User: The target is a DUF4440 domain-containing protein from Listeria: MTSRNNYFYQLEKTHLNAENRTTMDEILNLLDDDFMEFGKSGKKTYKSDYLNITLPADQYEIFDFKSHSLDANSHLTTYTLVNHTTNETTLRSSVWKNRKGSWKLYFHQGTLIKS

The starting nanobody, numbered sequentially, is: EVKLVESGGGLVQPGGSLRLSCAASGRITSSNAMGWYRQTPGKQRDLVAGINSGGSTDYGDSVKGRFTISRDNTKNTVYLQMNSLKPEDTAVYYCAASDPDNSGIWRIKYWGQGTQVTVSS

Modelled complex:
């Protein structure tokens, strides 16, 4: 519903550190233990790689956000992400899983948009 | 091949100053965020300071006001000015650099081999 769609929008902003306020603990708590990501360059990233996060974030903006309930415990988001620091634009998708009442980022993928 | 080479470590008295440098070579570009972590034996690496390509900085709570990070993008070099040093600052200091090709979350991809800083009388 509308509040649930906004809930996942805010989760994506938290995951991206879009407001430059997300702590390392918050990101690690948001990631599912089995989290995996395909980066825009085709590289794989796992939760253990996130243990080294704390460098200052880029300035991001989300466009065309869409949220889809797949079932009671699985949720898909899709959006366009503009990186204002690097001037790159990507398409993004995330799969979220509900783990005992907490929504965790299970999978993320970025695809670079070429001009 | 990517290399991060730290320099400027050493022995200094409490209250003293040191300036660390980290020269990056290889495929590191001005789009990489860079920074410094430190580690004492038996503990995790802790954030000291970071700086992104746009110049935004972040500092560990224990070093705010005493340490300043800066970068020279024309030389792919990041600096850490450490003032008012305390014995608690004794550690191996590692240069770190992000992977700019991944998702929008900052991640450390590359580490230097470290430089020792010892604050003791």
């Amino acid at each position: 519903m509308t509040s649930r769609n906004n809930y996942f929008y805010q989760l994506e902003k938290t995951h991206l550190n879009a407001e430059n306020r997300t702590t390392m603990d918050e990101i690690l708590n948001l990631l599912d233990d089995d989290f995996m990501e395909f980066g825009k360059s085709g590289k794989k990233t796992y939760k253990s790689d996130y243990l080294n996060i704390t460098l200052p974030a880029d300035q991001y903006e989300i466009f065309d956000f869409k949220s889809h309930s797949l079932d009671a415990n699985s949720h898909l988001t899709t959006y366009t992400l503009v990186n204002h620091t690097t001037n790159e634009t990507t398409l993004r998708s995330s799969v979220w899983k509900n783990r005992k009442g907490s929504w965790k980022l299970y999978f993320h993928q970025g695809t670079l948009i070429k001009s | 091949e990517v290399k991060l080479v730290e320099s400027g470590g050493g022995l200094v008295q409490p209250g003293g100053s040191l300036r660390l440098s980290c020269a990056a070579s290889g495929r590191i570009t001005s789009s990489n965020a860079m920074g410094w972590y430190r580690q004492t034996p038996g503990k995790q690496r802790d954030l000291v300071a970071g700086i992104n390509s746009g110049g935004s900085t972040d500092y560990g709570d224990s070093v705010k006001g005493r340490f300043t990070i800066s970068r020279d993008n024309t030389k792919n070099t990041v600096y850490l000015q450490m003032n008012s040093l305390k014995p608690e600052d004794t550690a191996v200091y590692y240069c770190a650099a992000s992977d700019p090709d991944n998702s929008g979350i900052w991640r450390i991809k590359y580490w230097g081999q470290g430089t020792q800083v010892t604050v003791s009388s």

Expert: All structures and shifts in binding described here are computed, and none has been confirmed by experiment.

User: What does S103D/W106I in the binder's CDR3 do?

Expert: The starting design has no reliable pose, so the contacts of Ser103 and Trp106 are unknown. The calculation favors this mutant, which becomes the current lead. Asp103 forms salt bridges with target Lys40 and Arg92 and rests against Tyr60, while Ile106 meets target Leu55. Charge pairing and hydrophobic fit could both help, but their effects cannot be separated.

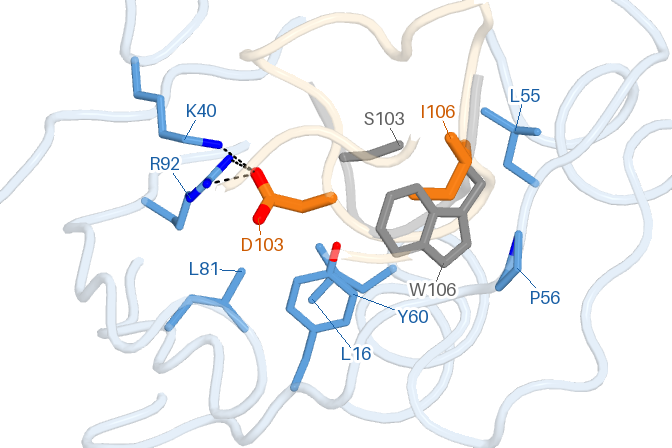
S103D/W106I near target Lys40, Leu55, Tyr60 and Arg92, with the old binder laid onto the new pose, old side chains gray, new ones orange and target residues blue. Each close-up shows one of several predicted models, with close polar atoms joined by dashes; some don't hold up in repeat predictions, and the text doesn't count them.

User: What about S31R in CDR1?

Expert: Ser31 only grazes target Thr86. Predicted binding is about the same, so the current lead stays. Arg31 hydrogen-bonds to the Thr86 backbone and pairs with target Glu88, gains perhaps offset by the cost of immobilizing and desolvating a long side chain.

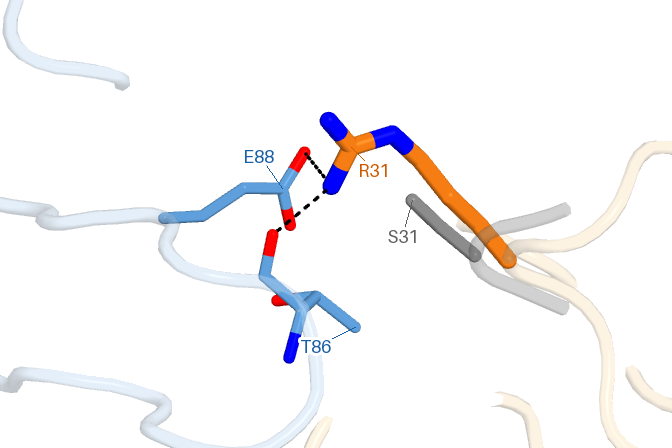
S31R beside target Thr86 and Glu88.

User: And N52I in CDR2?

Expert: Asn52 lies against target Pro56 and hydrogen-bonds to the backbone of Ala57. The change is strongly disfavored by the calculation. No reliable pose emerges, plausibly because isoleucine cannot supply that hydrogen bond.

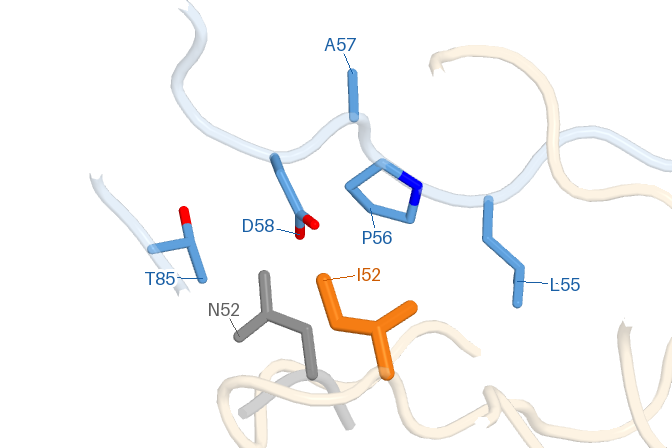
N52I with target Pro56, Ala57 and Asp58.

User: How does S31N fare?

Expert: This again replaces the serine that brushes target Thr86, and the calculation shows no real preference. Asn31 makes fuller contact with Thr86, and binder Arg27 no longer sits close to target Lys43. Position 31 seems to contribute little, and serine stays.

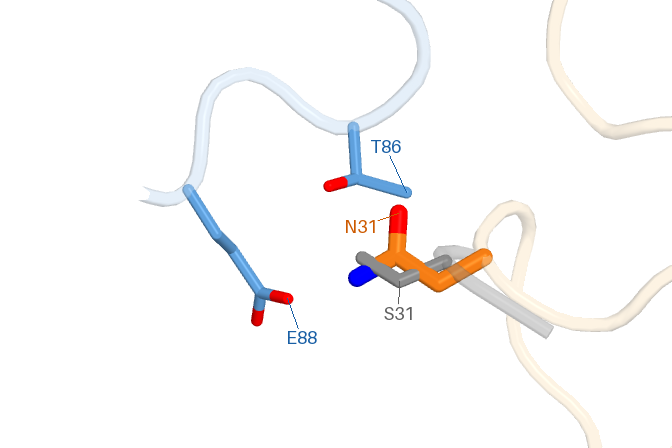
S31N near target Thr86 and Glu88.

User: What happens with R27Y/I106L?

Expert: Arg27 in CDR1 hydrogen-bonds to target Ser41 but lies against the similarly charged Lys43, while Ile106 contacts target Leu55. Predicted binding hardly moves, and neither change is kept. Tyr27 makes no lasting contact, and Leu106 still meets Leu55. Leucine probably stands in for isoleucine, while losing both a bond and a repulsion at 27 may even out.

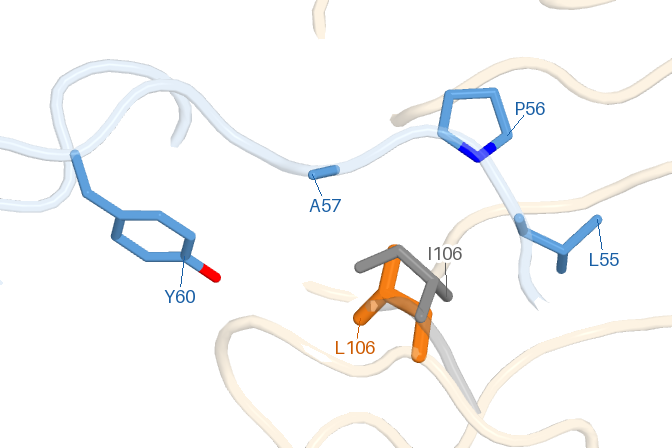
I106L with target Leu55, Pro56, Ala57 and Tyr60.

User: And K109D in CDR3?

Expert: Lys109 just reaches target Lys43. The mutant is predicted to bind more tightly and becomes the current lead. Asp109 forms a salt bridge with Lys43, and binder Asp99 and Asp101 gain contacts along target Lys40 to Lys43. Binder Arg27 no longer crowds Lys43, though binder Arg107 loses its bridge to target Glu37. An acid likely suits this lysine-rich patch better.

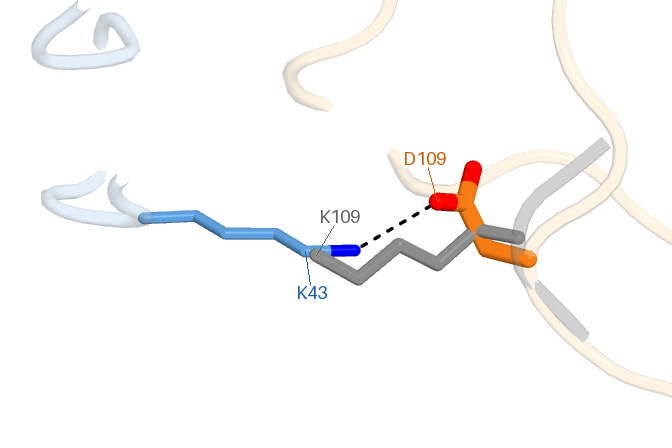
K109D beside target Lys43.

User: What does I51W do?

Expert: Ile51 in CDR2 has only a glancing contact with target Pro56. Binding is predicted to be far weaker, with no dependable pose. That small contact does not explain the loss, but tryptophan's bulk may distort the nanobody beside its own Asn52.

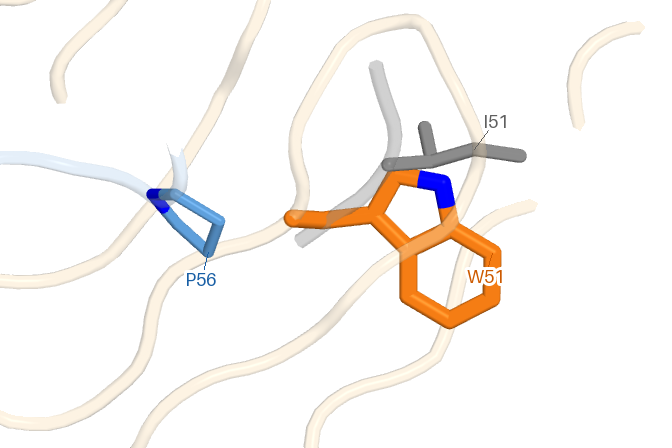
I51W near target Pro56.

User: What about M34G/G35L/G104A/I106E?

Expert: Met34 and Gly35 in CDR1 skim target Leu55, and the Gly104 backbone hydrogen-bonds to target Tyr60. Ile106 contacts target Leu55 and Ala57 and shares a backbone hydrogen bond with Leu55. The calculation strongly disfavors the set and cannot place it reliably. A charge beside Leu55 or disturbed packing within the nanobody could be responsible, but no single change can be blamed.

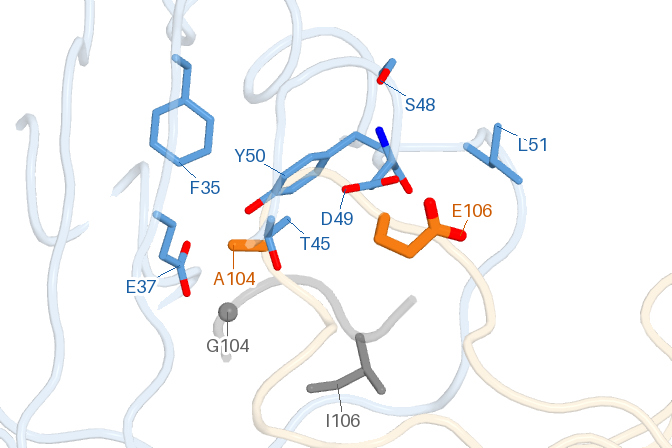
G104A/I106E with the mutant laid onto the earlier design's pose, showing target Phe35, Glu37, Thr45 and Tyr50.

User: How does I108V in CDR3 turn out?

Expert: Ile108 sits against target Ile53 and Leu55. This mutant is predicted to bind much more tightly and takes over as the current lead. Val108 keeps both contacts and adds a backbone-to-backbone hydrogen bond with Ile53, although binder Ile105 leaves target Thr54. Removing one carbon probably lets the two backbones approach closely enough to pair.

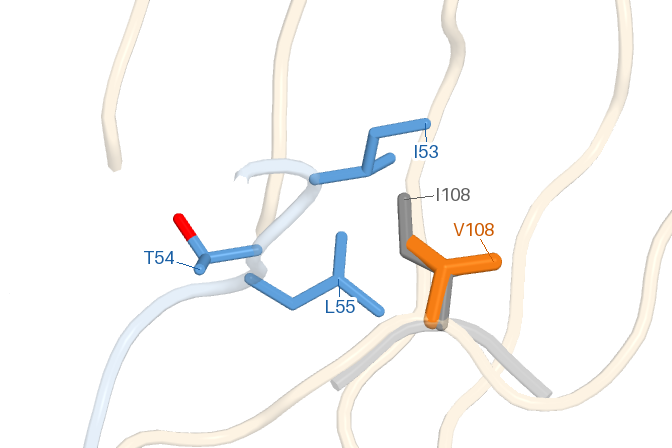
I108V with target Ile53, Thr54 and Leu55.

User: And T29S/S53G/S98N/I106F?

Expert: Thr29 has no stable contact, Ser53 brushes target Thr85 and Thr86, and Ser98 brushes target Leu55, the backbone partner of Ile106. The combination is heavily disfavored by the calculation. The first three positions remain marginal, but Phe106 loses Leu55 and meets target Asn17, Thr22, Thr23, Met24 and Thr54. Binder Ile105 loses Thr22 through Met24, suggesting that the ring displaces its neighbor, though I106F is not tested alone.

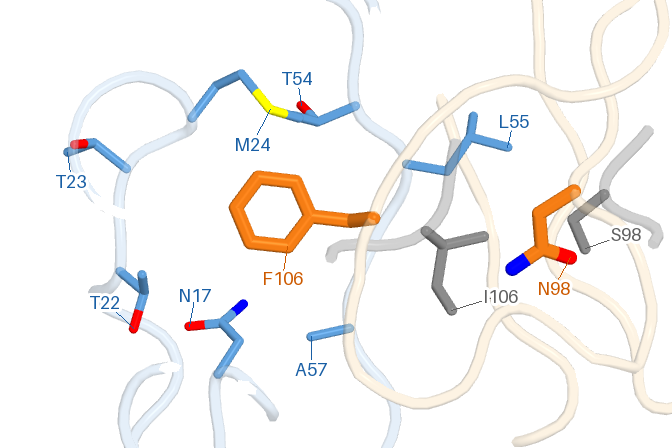
S98N/I106F with target Asn17, Thr22, Met24 and Leu55.

User: What does R27D do?

Expert: Arg27 hydrogen-bonds to target Ser41. With aspartate, the nanobody is predicted to bind more weakly. Asp27 finds no steady partner, and binder Asp101 loses its bond to the target Gly42 backbone. The earlier Tyr27 mutant gave up Ser41 without a net penalty, so the added negative charge may be unsettling the acidic CDR3.

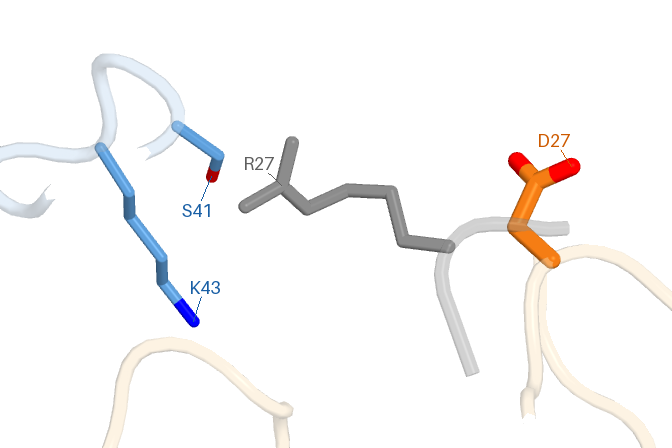
R27D near target Ser41 and Lys43.

User: What about I106G?

Expert: Ile106 nestles against target Leu55 and Ala57, pairing backbones with Leu55. Predicted binding falls sharply. Gly106 keeps the hydrogen bond but loses the packing, and neighboring contacts rearrange, with binder Ile105 trading target Asn17 and Thr22 for Leu16. A medium-sized aliphatic side chain seems to hold this loop in place.

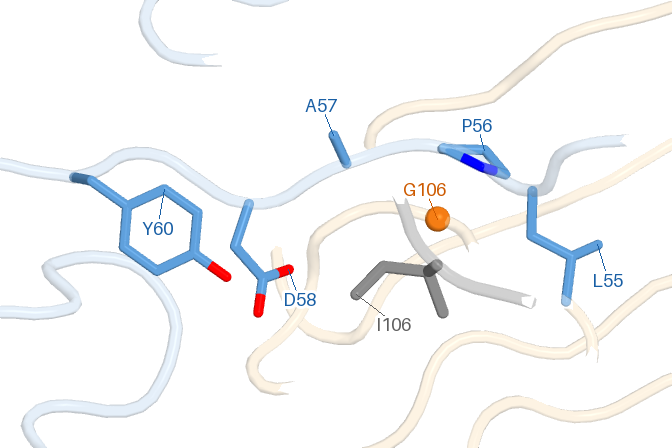
I106G with target Leu55, Pro56 and Ala57.

User: How does A33D/D99E/G104L/I105T fare?

Expert: Ala33 touches target Leu55, Asp99 touches target Lys43, and Gly104 bonds to target Tyr60. Ile105 lies among target Asn17, Thr22, Thr23, Met24 and Ile27. Much weaker binding is predicted, and no convincing pose remains. Charge against Leu55, bulk at 104 and lost hydrophobic surface at 105 are all possible causes.

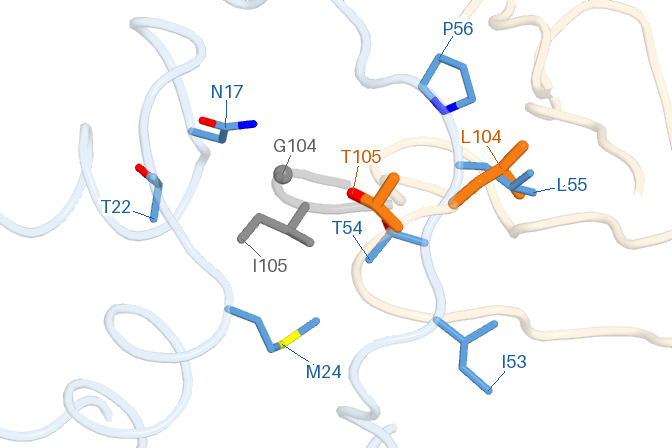
G104L/I105T with the mutant laid onto the earlier design's pose, showing target Asn17, Thr22, Met24 and Leu55.

User: And D58M in CDR2?

Expert: Binder Asp58 scarcely reaches target Pro56. The calculation rates the mutant level with the current lead, so it is not kept. Met58 settles against target Leu55 and Pro56, but binder Asp109 loses its salt bridge to target Lys43. The two effects may cancel.

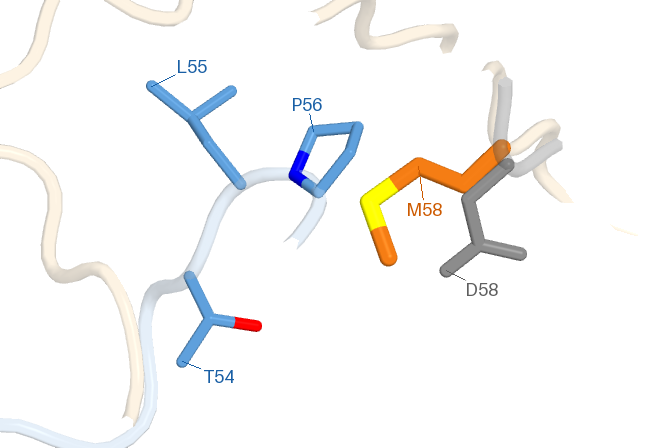
D58M beside target Thr54, Leu55 and Pro56.

User: What happens with V108L?

Expert: Val108 contacts target Ile53 and Leu55 and pairs with the Ile53 backbone. Leucine is predicted to weaken binding greatly. It touches target Leu51 and Ile53 but loses Leu55 and the backbone bond. Binder Tyr37 and Asp101 also lose hydrogen bonds. Like isoleucine, it probably holds the chains too far apart.

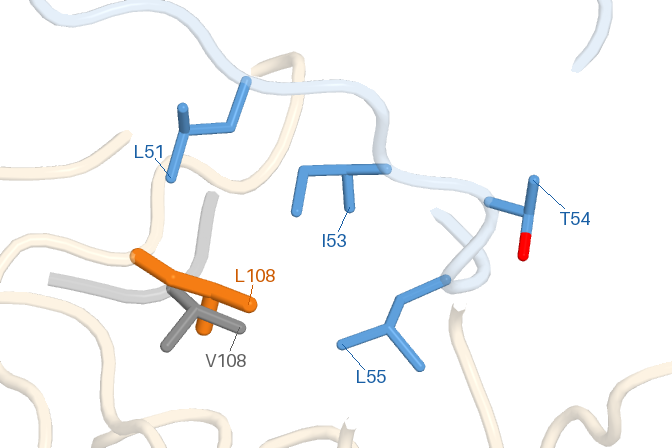
V108L with target Leu51, Ile53 and Leu55.

User: What about Y110D?

Expert: Tyr110 in CDR3 makes only light contact with target Lys43. The calculation comes out strongly against this change. Asp110 has no lasting contact, and despite some gains elsewhere, binder Arg27, Asp99 and Asp101 lose interactions with target Ser41, Lys43 and Lys40, respectively. The tyrosine may support the loop's shape.

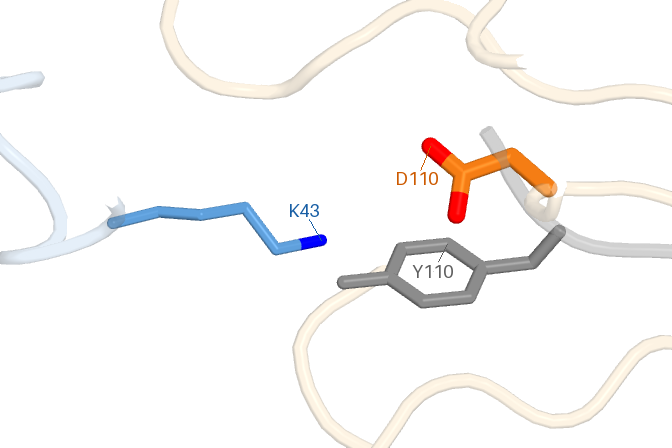
Y110D near target Lys43.

User: And D101Y?

Expert: Asp101 in CDR3 tucks against target Gly39 to Lys43, hydrogen-bonding to the Ser41 side chain and the backbones of Ser41, Gly42 and Lys43. The mutant is predicted to bind far more weakly and has no trustworthy pose. A compact carboxylate can accept several hydrogen bonds in a tight turn, which tyrosine probably cannot reproduce.

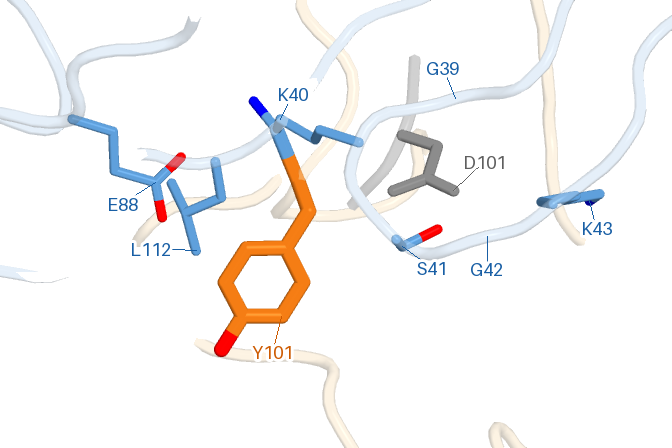
D101Y with target Gly39, Lys40, Ser41, Gly42 and Lys43.

User: What does S31G/S53G/D58M/S98A do?

Expert: All four touch the target lightly: Ser31 at Thr86, Ser53 at Thr85 and Thr86, Asp58 at Pro56, and Ser98 at Leu55. The set is favored by the calculation and becomes the current lead. Met58 covers target Leu55 and Pro56, the other three stay marginal, and binder Asp103 and Asp109 lose their bridges to target Lys40 and Lys43. Since D58M alone is neutral, the other changes appear to matter, though the contacts do not show how.

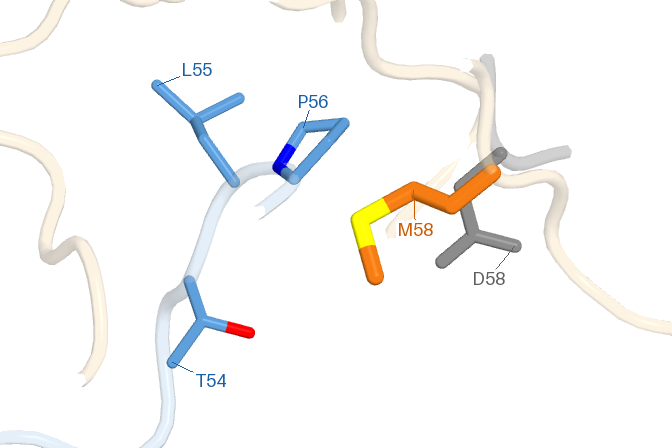
D58M with target Thr54, Leu55 and Pro56.

User: Which design is best overall, and what does this target want?

Expert: The best carries S31G/S53G/D58M/S98A/S103D/W106I/I108V/K109D and is predicted to bind far more tightly than the start: EVKLVESGGGLVQPGGSLRLSCAASGRITSGNAMGWYRQTPGKQRDLVAGINGGGSTMYGDSVKGRFTISRDNTKNTVYLQMNSLKPEDTAVYYCAAADPDNDGIIRVDYWGQGTQVTVSS

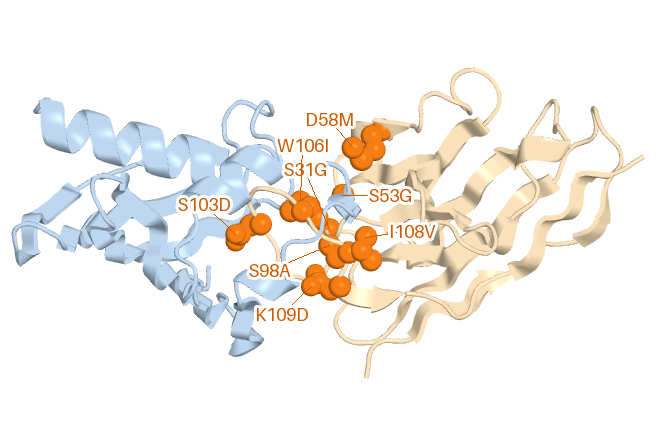
The whole final complex, with the target pale blue, the binder pale orange and side chains that differ from the start as orange spheres.

The predictions favor a CDR3 that pairs its backbone with target Ile53 and Leu55 and carries closely fitted aliphatic side chains: valine at 108 and isoleucine, or probably leucine, at 106. Binder Ala33, Met58 and the framework's Tyr37 and Trp111 extend this hydrophobic contact, while Ile105 covers the patch around target Met24.

They also favor acids facing the target's basic residues: Asp101 in the turn from Gly39 to Lys43, and Asp103 against Arg92. Aspartate is preferred to lysine at binder position 109, although its salt bridge does not persist. Binder Asn52 and Gly104 add hydrogen bonds to target Ala57 and Tyr60.

In the binder, the calculation disfavors larger side chains at 108, glycine at 106, aromatic bulk at 51 or 101, isoleucine at 52, and aspartate at 27 or 110. Phenylalanine and glutamate at 106 are also suspect, though seen only alongside other changes. Extra contacts at the rim, as at position 31, bring no predicted gain by themselves.